# Side-chain swaps in a nanobody against a RelE/StbE toxin

The target is a RelE/StbE family toxin from Lactobacillales, the toxic half of a bacterial toxin-antitoxin pair known as an addiction module. The site in question is mostly helical, with a short stretch of strand alongside, and it mixes greasy side chains with histidines, tyrosines and a few charges.

Target sequence: MEKYALIYSESFKNSLQENISEWKNELFLSDKKIHQFVHAIYASLNQLKQFPEMYEDVARVYGFDTPTYRILIGKSFAIFYRIDQKERTVLIGNIFKQKQMKLLF

Starting nanobody: QVQLQESGGGLVQAGGSLRLSCAASGFTFGDGFYGWYRQAPGKEREFVAWIILDFIEIYADSVKGRFTISRDNAKNTVYLQMNSLKPEDTAVYYCARDDGDSGGGIYYWGQGTQVTVSS

Structure prediction before any mutation:
């Protein structure tokens, strides 16, 4: 089975760092809890290497003109991603709070 | 077979610096989680630092501002630069890897390297 490669966008990197900072400094979550959250995010993304279409394509719901998939992380966060079938890559968008959708790559 | 080998430990005076290295074999570094833990005599192993996906650095409060974690993918190596060392930093330092597959948690440990900070 041919695998896909993940590409972490700058928006993903920045949004993850911002959330980690908020979790530490404003919510006072322990390093262990933060590690558990980031591990859960990574585990979900890692599955896309084999099964990039396993999550919901939400392009029509949000009015995107390109197939765009959404991963829900717990009750609070989501990540958008897009698949490049020709290059066999998955572009990971930002992580955001589910009530404040922003699509960034 | 994944193996982690620490080096760079030793005896240093308070205020000094050491750089620990963790060389990996049996795999090429990817987008996993790599980190350092330490264990002082009679104490539980405690978190020191993580480098995650080569761009997220997380530090324990006790070392923030003094320690810096980094990785060199070409050398398959993770580093811990320890500055402004204190006697309470004395411990065996362990390299750790979590590749993010099933189960979660730390799956691979090195054998450890001793760091002793004298006053």
């Amino acid at each position: 089975m041919e695998k896909y490669a993940l590409i972490y966008s700058e928006s993903f990197k920045n949004s993850l760092q911002e959330n980690i900072s908020e979790w530490k400094n404003e919510l006072f979550l322990s390093d262990k809890k933060i590690h558990q959250f980031v591990h859960a995010i990574y585990a979900s993304l890692n599955q896309l290497k084999q099964f990039p279409e396993m999550y919901e394509d939400v392009a029509r719901v949000y009015g995107f003109d390109t197939p765009t998939y959404r991963i829900l992380i717990g009750k609070s966060f989501a990540i958008f991603y897009r698949i490049d079938q020709k290059e066999r890559t998955v572009l990971i968008g930002n992580i955001f709070k589910q009530k404040q959708m922003k699509l960034l790559f | 077979q994944v193996q982690l080998q620490e080096s760079g430990g030793g005896l240093v005076q308070a205020g000094g610096s050491l750089r620990l290295s963790c060389a990996a074999s049996g795999f090429t570094f990817g987008d996993g989680f790599y980190g350092w833990y330490r264990q002082a005599p009679g104490k539980e192993r405690e978190f020191v630092a993580w480098i995650i996906l080569d761009f997220i650095e997380i530090y324990a409060d006790s070392v923030k501002g003094r320690f810096t974690i980094s990785r060199d993918n070409a050398k398959n190596t993770v580093y811990l630069q320890m500055n402004s060392l204190k006697p309470e930093d004395t411990a065996v330092y362990y390299c750790a890897r979590d590749d993010g597959d099933s189960g979660g948690g730390i799956y691979y440990w090195g054998q450890g390297t001793q760091v002793t900070v004298s006053s």

All structures and binding changes here come from a computer model's assessment of each interface, not from measurements. Residues are numbered sequentially along each chain, without an antibody numbering scheme.

At the start, the nanobody's first binding loop, CDR1, lies against target Y8, Y42 and their neighbors. CDR2 reaches across to the target helix running from F12 to I20, and CDR3 hydrogen-bonds to target H39 and N46. Each mutant is made from the working design, meaning the best so far, and compared with it.

## I52->Y

What does a tyrosine do at CDR2 position 52? Computed binding stays about level. Tyrosine keeps the isoleucine's contact with target V38 and adds hydrogen bonds to target H35, but binder D31 loses its hold on target Y8 and its packing against Y42. The gains and losses may cancel, and I52 stays.

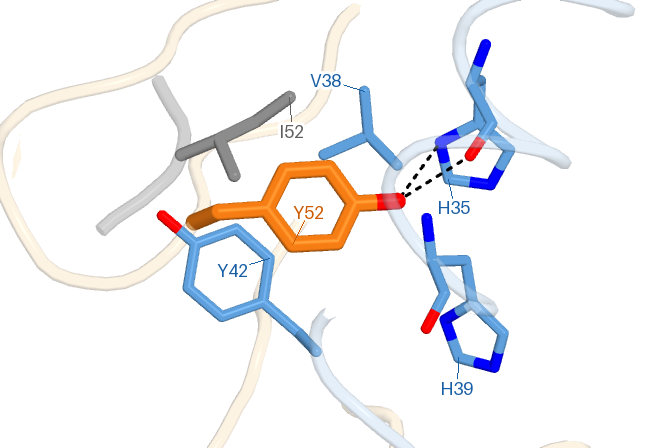
I52->Y, with the old side chain in gray, the new one in orange and target H35, V38, H39 and Y42 in blue. These views use one predicted model apiece and draw its polar contacts as dashes; a bond that most other predictions lack is treated as absent in the text.

## I56->V

Does trimming a carbon from I56 in CDR2 matter? Computed binding hardly moves. Isoleucine rests on target Q17 and I20, while valine rests on L16 and Q17, apparently trading one greasy partner for another.

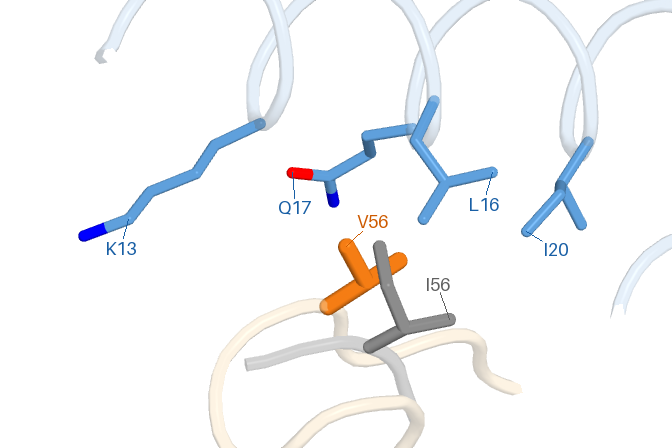
I56->V beside target K13, L16, Q17 and I20.

## G104->Y

What if G104 in CDR3 becomes a bulky tyrosine? There is no real change in computed binding. Like the glycine, it only grazes target H39, so the ring adds size without finding a partner.

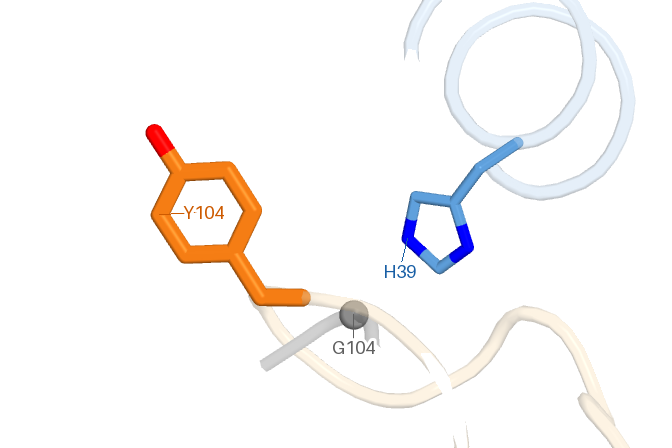
G104->Y near target H39.

## G104->D

How about aspartate at the same spot? Computed binding again holds steady. The residue still just brushes target H39. Hydrogen bonds appear from the backbone of binder G32 to target Y42 and from binder Y107 to target H35, without evident benefit. The starting nanobody remains the working design.

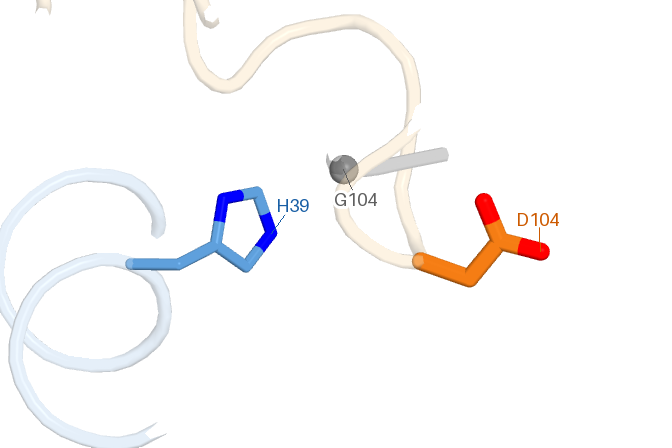
G104->D near target H39.

## F33->I

What happens when F33 in CDR1 gives way to isoleucine? Computed binding goes up, and this mutant becomes the working design. The ring lay across target H35, V38, H39 and Y42, whereas isoleucine sits mainly on H35 and V38. Meanwhile, binder F55 reaches target L16, and the backbone of binder Y59 hydrogen-bonds to target K24. A smaller hydrophobic side chain may let the rest of the nanobody settle more comfortably.

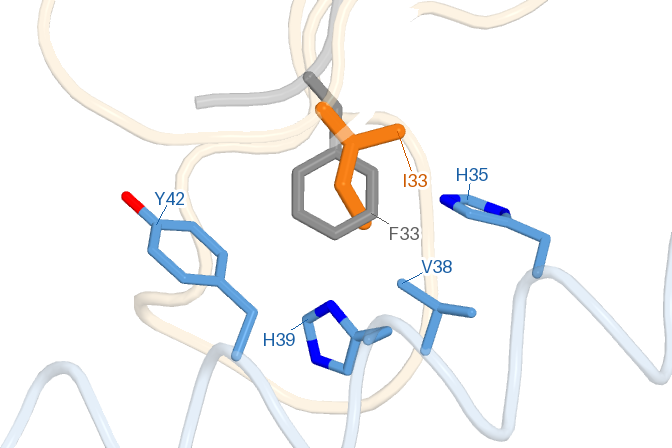
F33->I against target H35, V38, H39 and Y42.

## G105->D

How does aspartate fare in place of CDR3's G105? It sends computed binding up, so the working design now carries F33->I/G105->D. Both residues only skim target H35, so direct contact does not explain the gain. Aspartate is less flexible than glycine and might steady the loop.

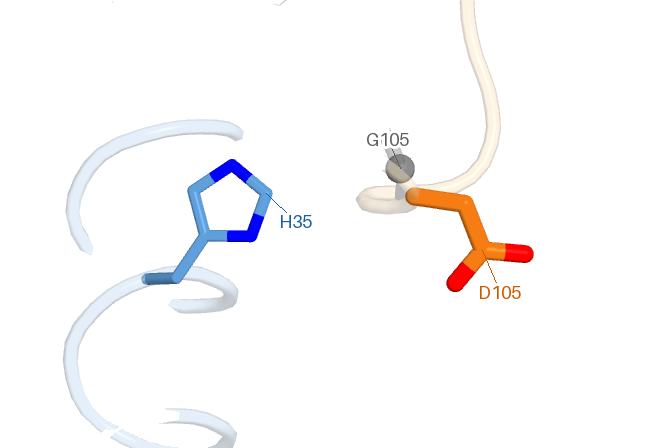
G105->D near target H35.

## G100->L

What comes of replacing G100 in CDR3 with leucine? Computed binding goes down sharply. Glycine sat lightly by target H39, Y42 and A43, and leucine presses against Y42, A43 and N46. Elsewhere, binder L53 loses target F12. The loop may need glycine's small size or flexibility here more than it needs extra packing.

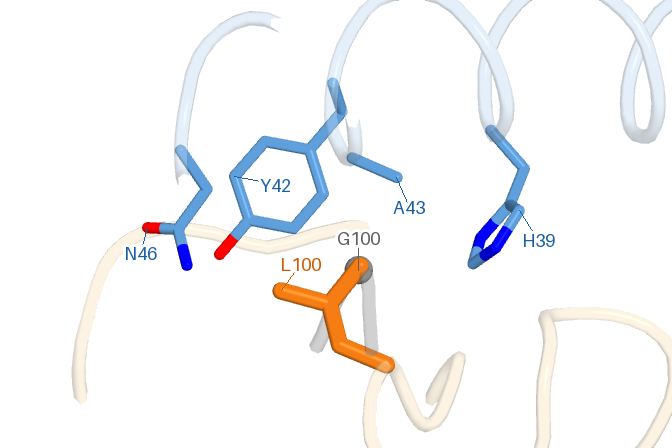
G100->L beside target H39, Y42, A43 and N46.

## I106->Y

Does tyrosine at CDR3 position 106 make a difference? Computed binding is about the same. The ring keeps isoleucine's contact with target H35 and extends to H39, while binder F55 loses target Y8. There seems to be room for a larger residue but little reward, so I106 stays.

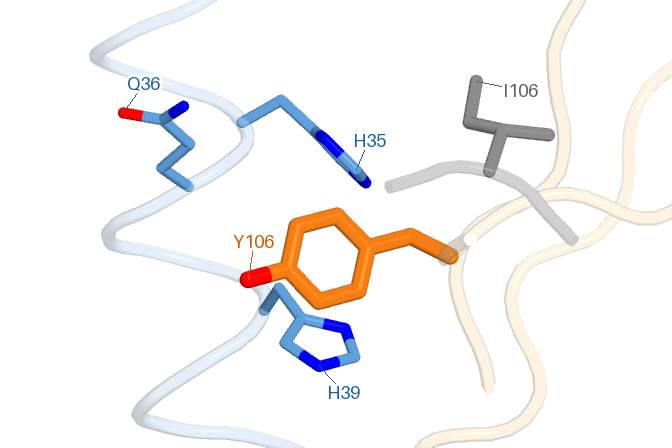
I106->Y beside target H35, Q36 and H39.

## I52->Y with F33->I/G105->D in place

What does tyrosine at position 52 do in the current working design? This time computed binding goes down a long way. Where isoleucine touched target V38, the ring now lies among L16, V38 and Y42, without its earlier hydrogen bonds to H35. Binder L53 also loses target F12. The intervening swaps seem to change where the ring fits, a reminder that a result in one background need not transfer to another.

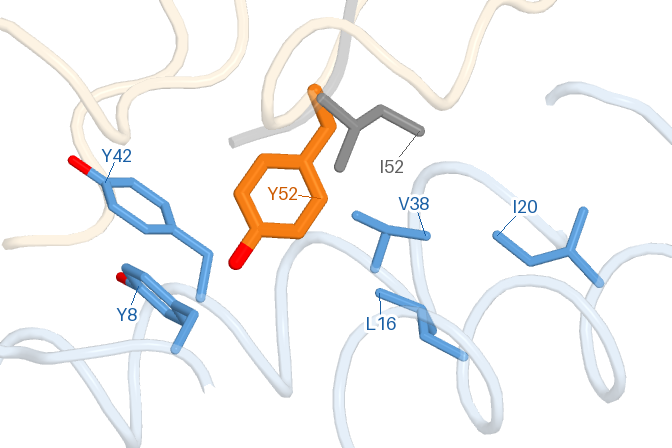
I52->Y among target Y8, L16, I20, V38 and Y42.

## G30->S

What about serine for G30 in CDR1? Computed binding goes down steeply. Neither residue has a lasting contact with the target, yet binder D31 loses its hydrogen bond to target Y8, and binder I33 and L53 come off target V38 and F12, respectively. Glycine may allow a backbone shape that positions these residues.

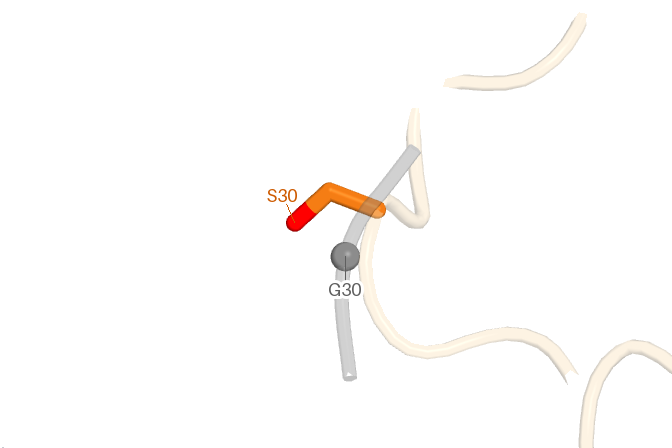
G30->S, with no target residue close enough to draw.

## I106->V

How does shortening CDR3's I106 to valine play out? Computed binding goes down. Isoleucine leans on target H35, while valine makes no consistent contact. Since tyrosine also reached H35 and was tolerated, reach is probably what counts here.

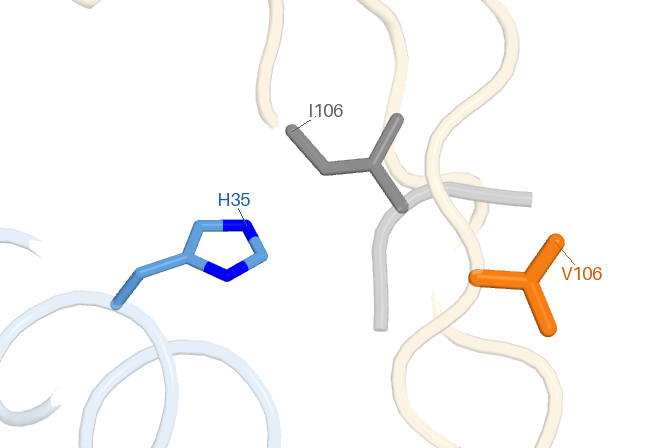
I106->V near target H35.

## F55->S

What follows when F55 in CDR2 shrinks to serine? Computed binding is roughly unchanged. The ring covered target Y8, F12, K13 and L16, and serine scarcely meets Y8. However, the nanobody shifts, losing some other contacts while bringing binder W50 onto target V38 and binder L53 onto target L45. The new position may compensate for the missing ring. The working design keeps F55.

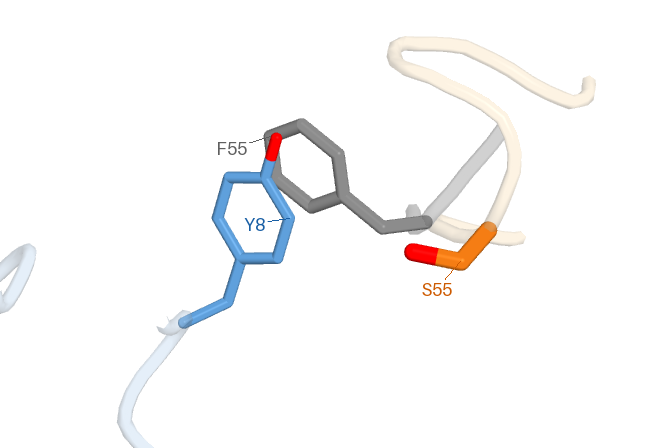
F55->S near target Y8, with the old binder laid onto the new pose.

## D99->I

What if CDR3's charged D99 becomes a greasy isoleucine? Down goes computed binding, by a wide margin. Aspartate only brushed target Y42 and N46. The mutant gains a backbone hydrogen bond to Y42, while binder I56 loses target I20. These small changes do not readily explain so large a drop.

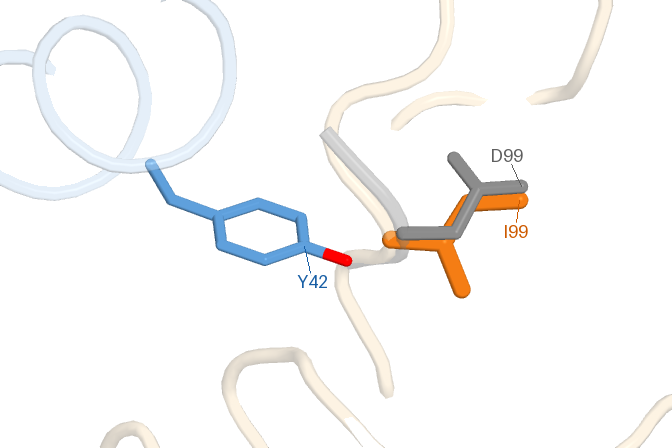
D99->I near target Y42.

## Y34->L

How does the nanobody take leucine in place of its Y34 in CDR1? Computed binding goes down heavily. Neither side chain holds a contact with the target, though binder L53 loses target Y8. The tyrosine may support the binding loops from within the nanobody.

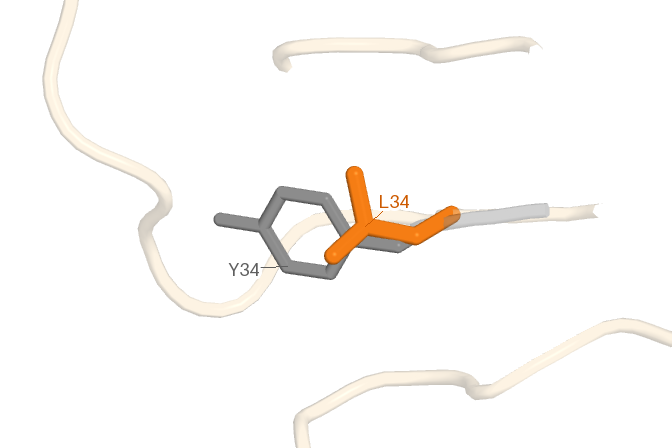
Y34->L, with no target residue near enough to show.

## W50->Y

What does exchanging tryptophan for tyrosine do at CDR2 position 50? It takes computed binding far down. Tryptophan spans target D31, I34 and H35, but tyrosine keeps only H35, and binder F55 slips off target Y8. A single ring appears too small to cover this stretch of helix.

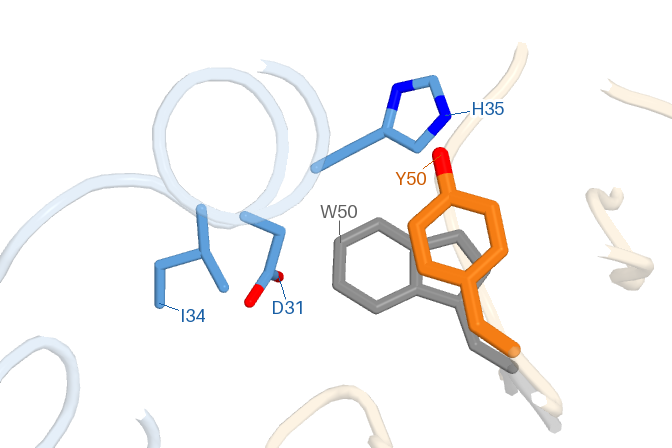
W50->Y against target D31, I34 and H35.

## D105->S

How does serine compare with aspartate at CDR3 position 105? Computed binding goes down. The faint touch on target H35 disappears, which is little to go on. With aspartate ahead of both glycine and serine, its charge may matter, perhaps through an effect on loop shape.

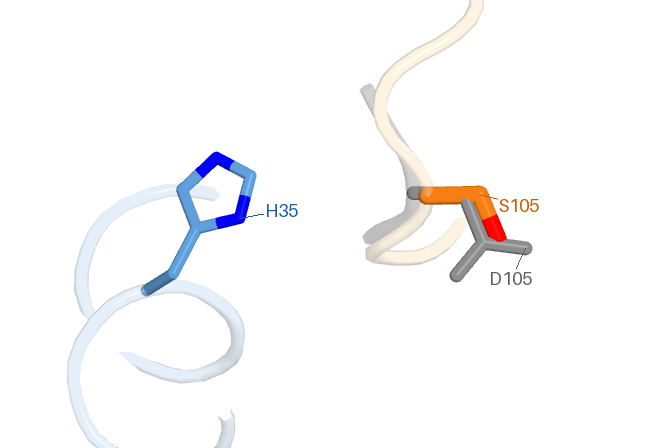
D105->S near target H35.

## W50->S

And a small, polar serine for W50 in CDR2? Computed binding goes down sharply. Tryptophan's packing against target D31, I34 and H35 dwindles to a graze of H35. Binder I33 and I58 also lose target V38 and I20, respectively, and binder D98 loses its hydrogen bond to H35. Both swaps at this position suggest that the broad double ring anchors the interface.

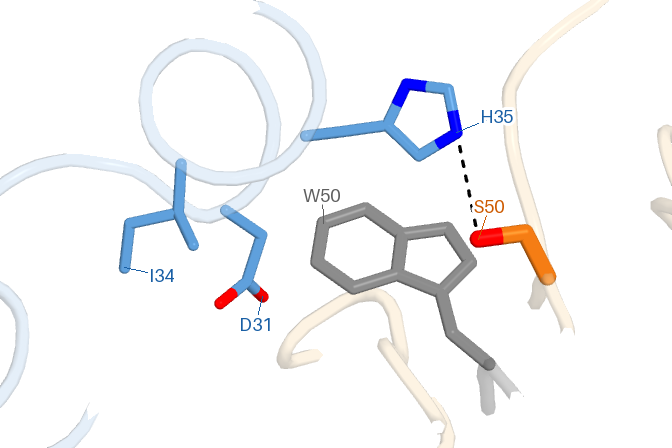
W50->S beside target D31, I34 and H35.

## D99->A

What is the effect of cutting CDR3's D99 back to alanine? Computed binding goes down, though less than with isoleucine. Alanine skims target Y42 and N46 just as aspartate does, while binder I33 loses target H35. Both replacements remove the carboxylate, which may help organize the loop.

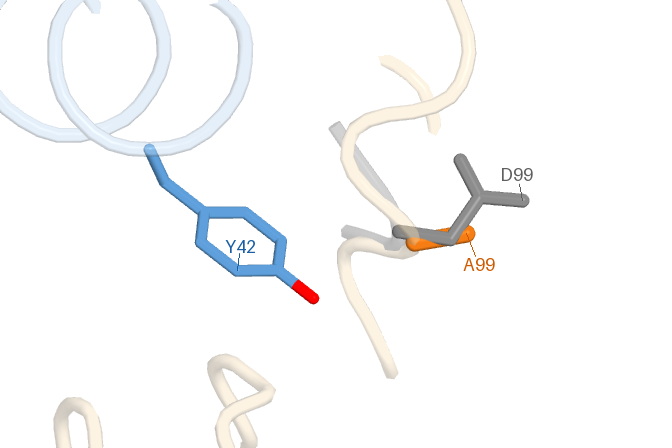
D99->A near target Y42.

## The resulting design: F33->I/G105->D

The best design overall carries F33->I/G105->D. Its computed binding is far above that of the starting nanobody, although confidence in the predicted interface is only moderate.

Final sequence: QVQLQESGGGLVQAGGSLRLSCAASGFTFGDGIYGWYRQAPGKEREFVAWIILDFIEIYADSVKGRFTISRDNAKNTVYLQMNSLKPEDTAVYYCARDDGDSGGDIYYWGQGTQVTVSS

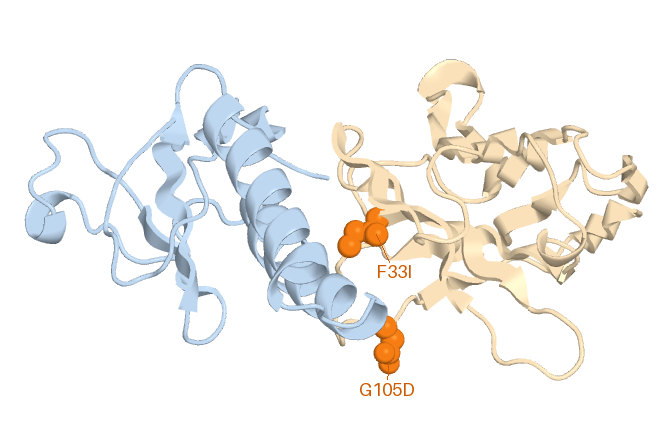
The final complex, with the target in pale blue, the binder in pale orange and the F33->I/G105->D side chains as orange spheres.

## What this target wants from a binder

The predictions favor well-fitted hydrophobic cover for the target helix bearing I34, H35, V38 and H39. On the binder, that means tryptophan at 50, isoleucine over phenylalanine at 33, isoleucine at 52, and a side chain at 106 long enough to reach target H35. Binder D98 and the CDR3 backbone add hydrogen bonds to the two histidines.

Around that center, binder L53, F55, I56 and I58 cover target Y8, F12, L16 and I20. This patch looks more forgiving, tolerating valine at 56 and, with a shift in pose, serine at 55. Binder D31 and D61 form salt bridges with target K49 and K24, respectively, though no swap tests their worth.

The predictions also favor several binder residues that hardly meet the target: glycine at 30 and 100, tyrosine at 34, and aspartate at 99 and 105. They argue against shrinking W50, adding bulk at 100, pairing tyrosine at 52 with the two retained swaps, or assuming that a residue is free to change because it makes few contacts.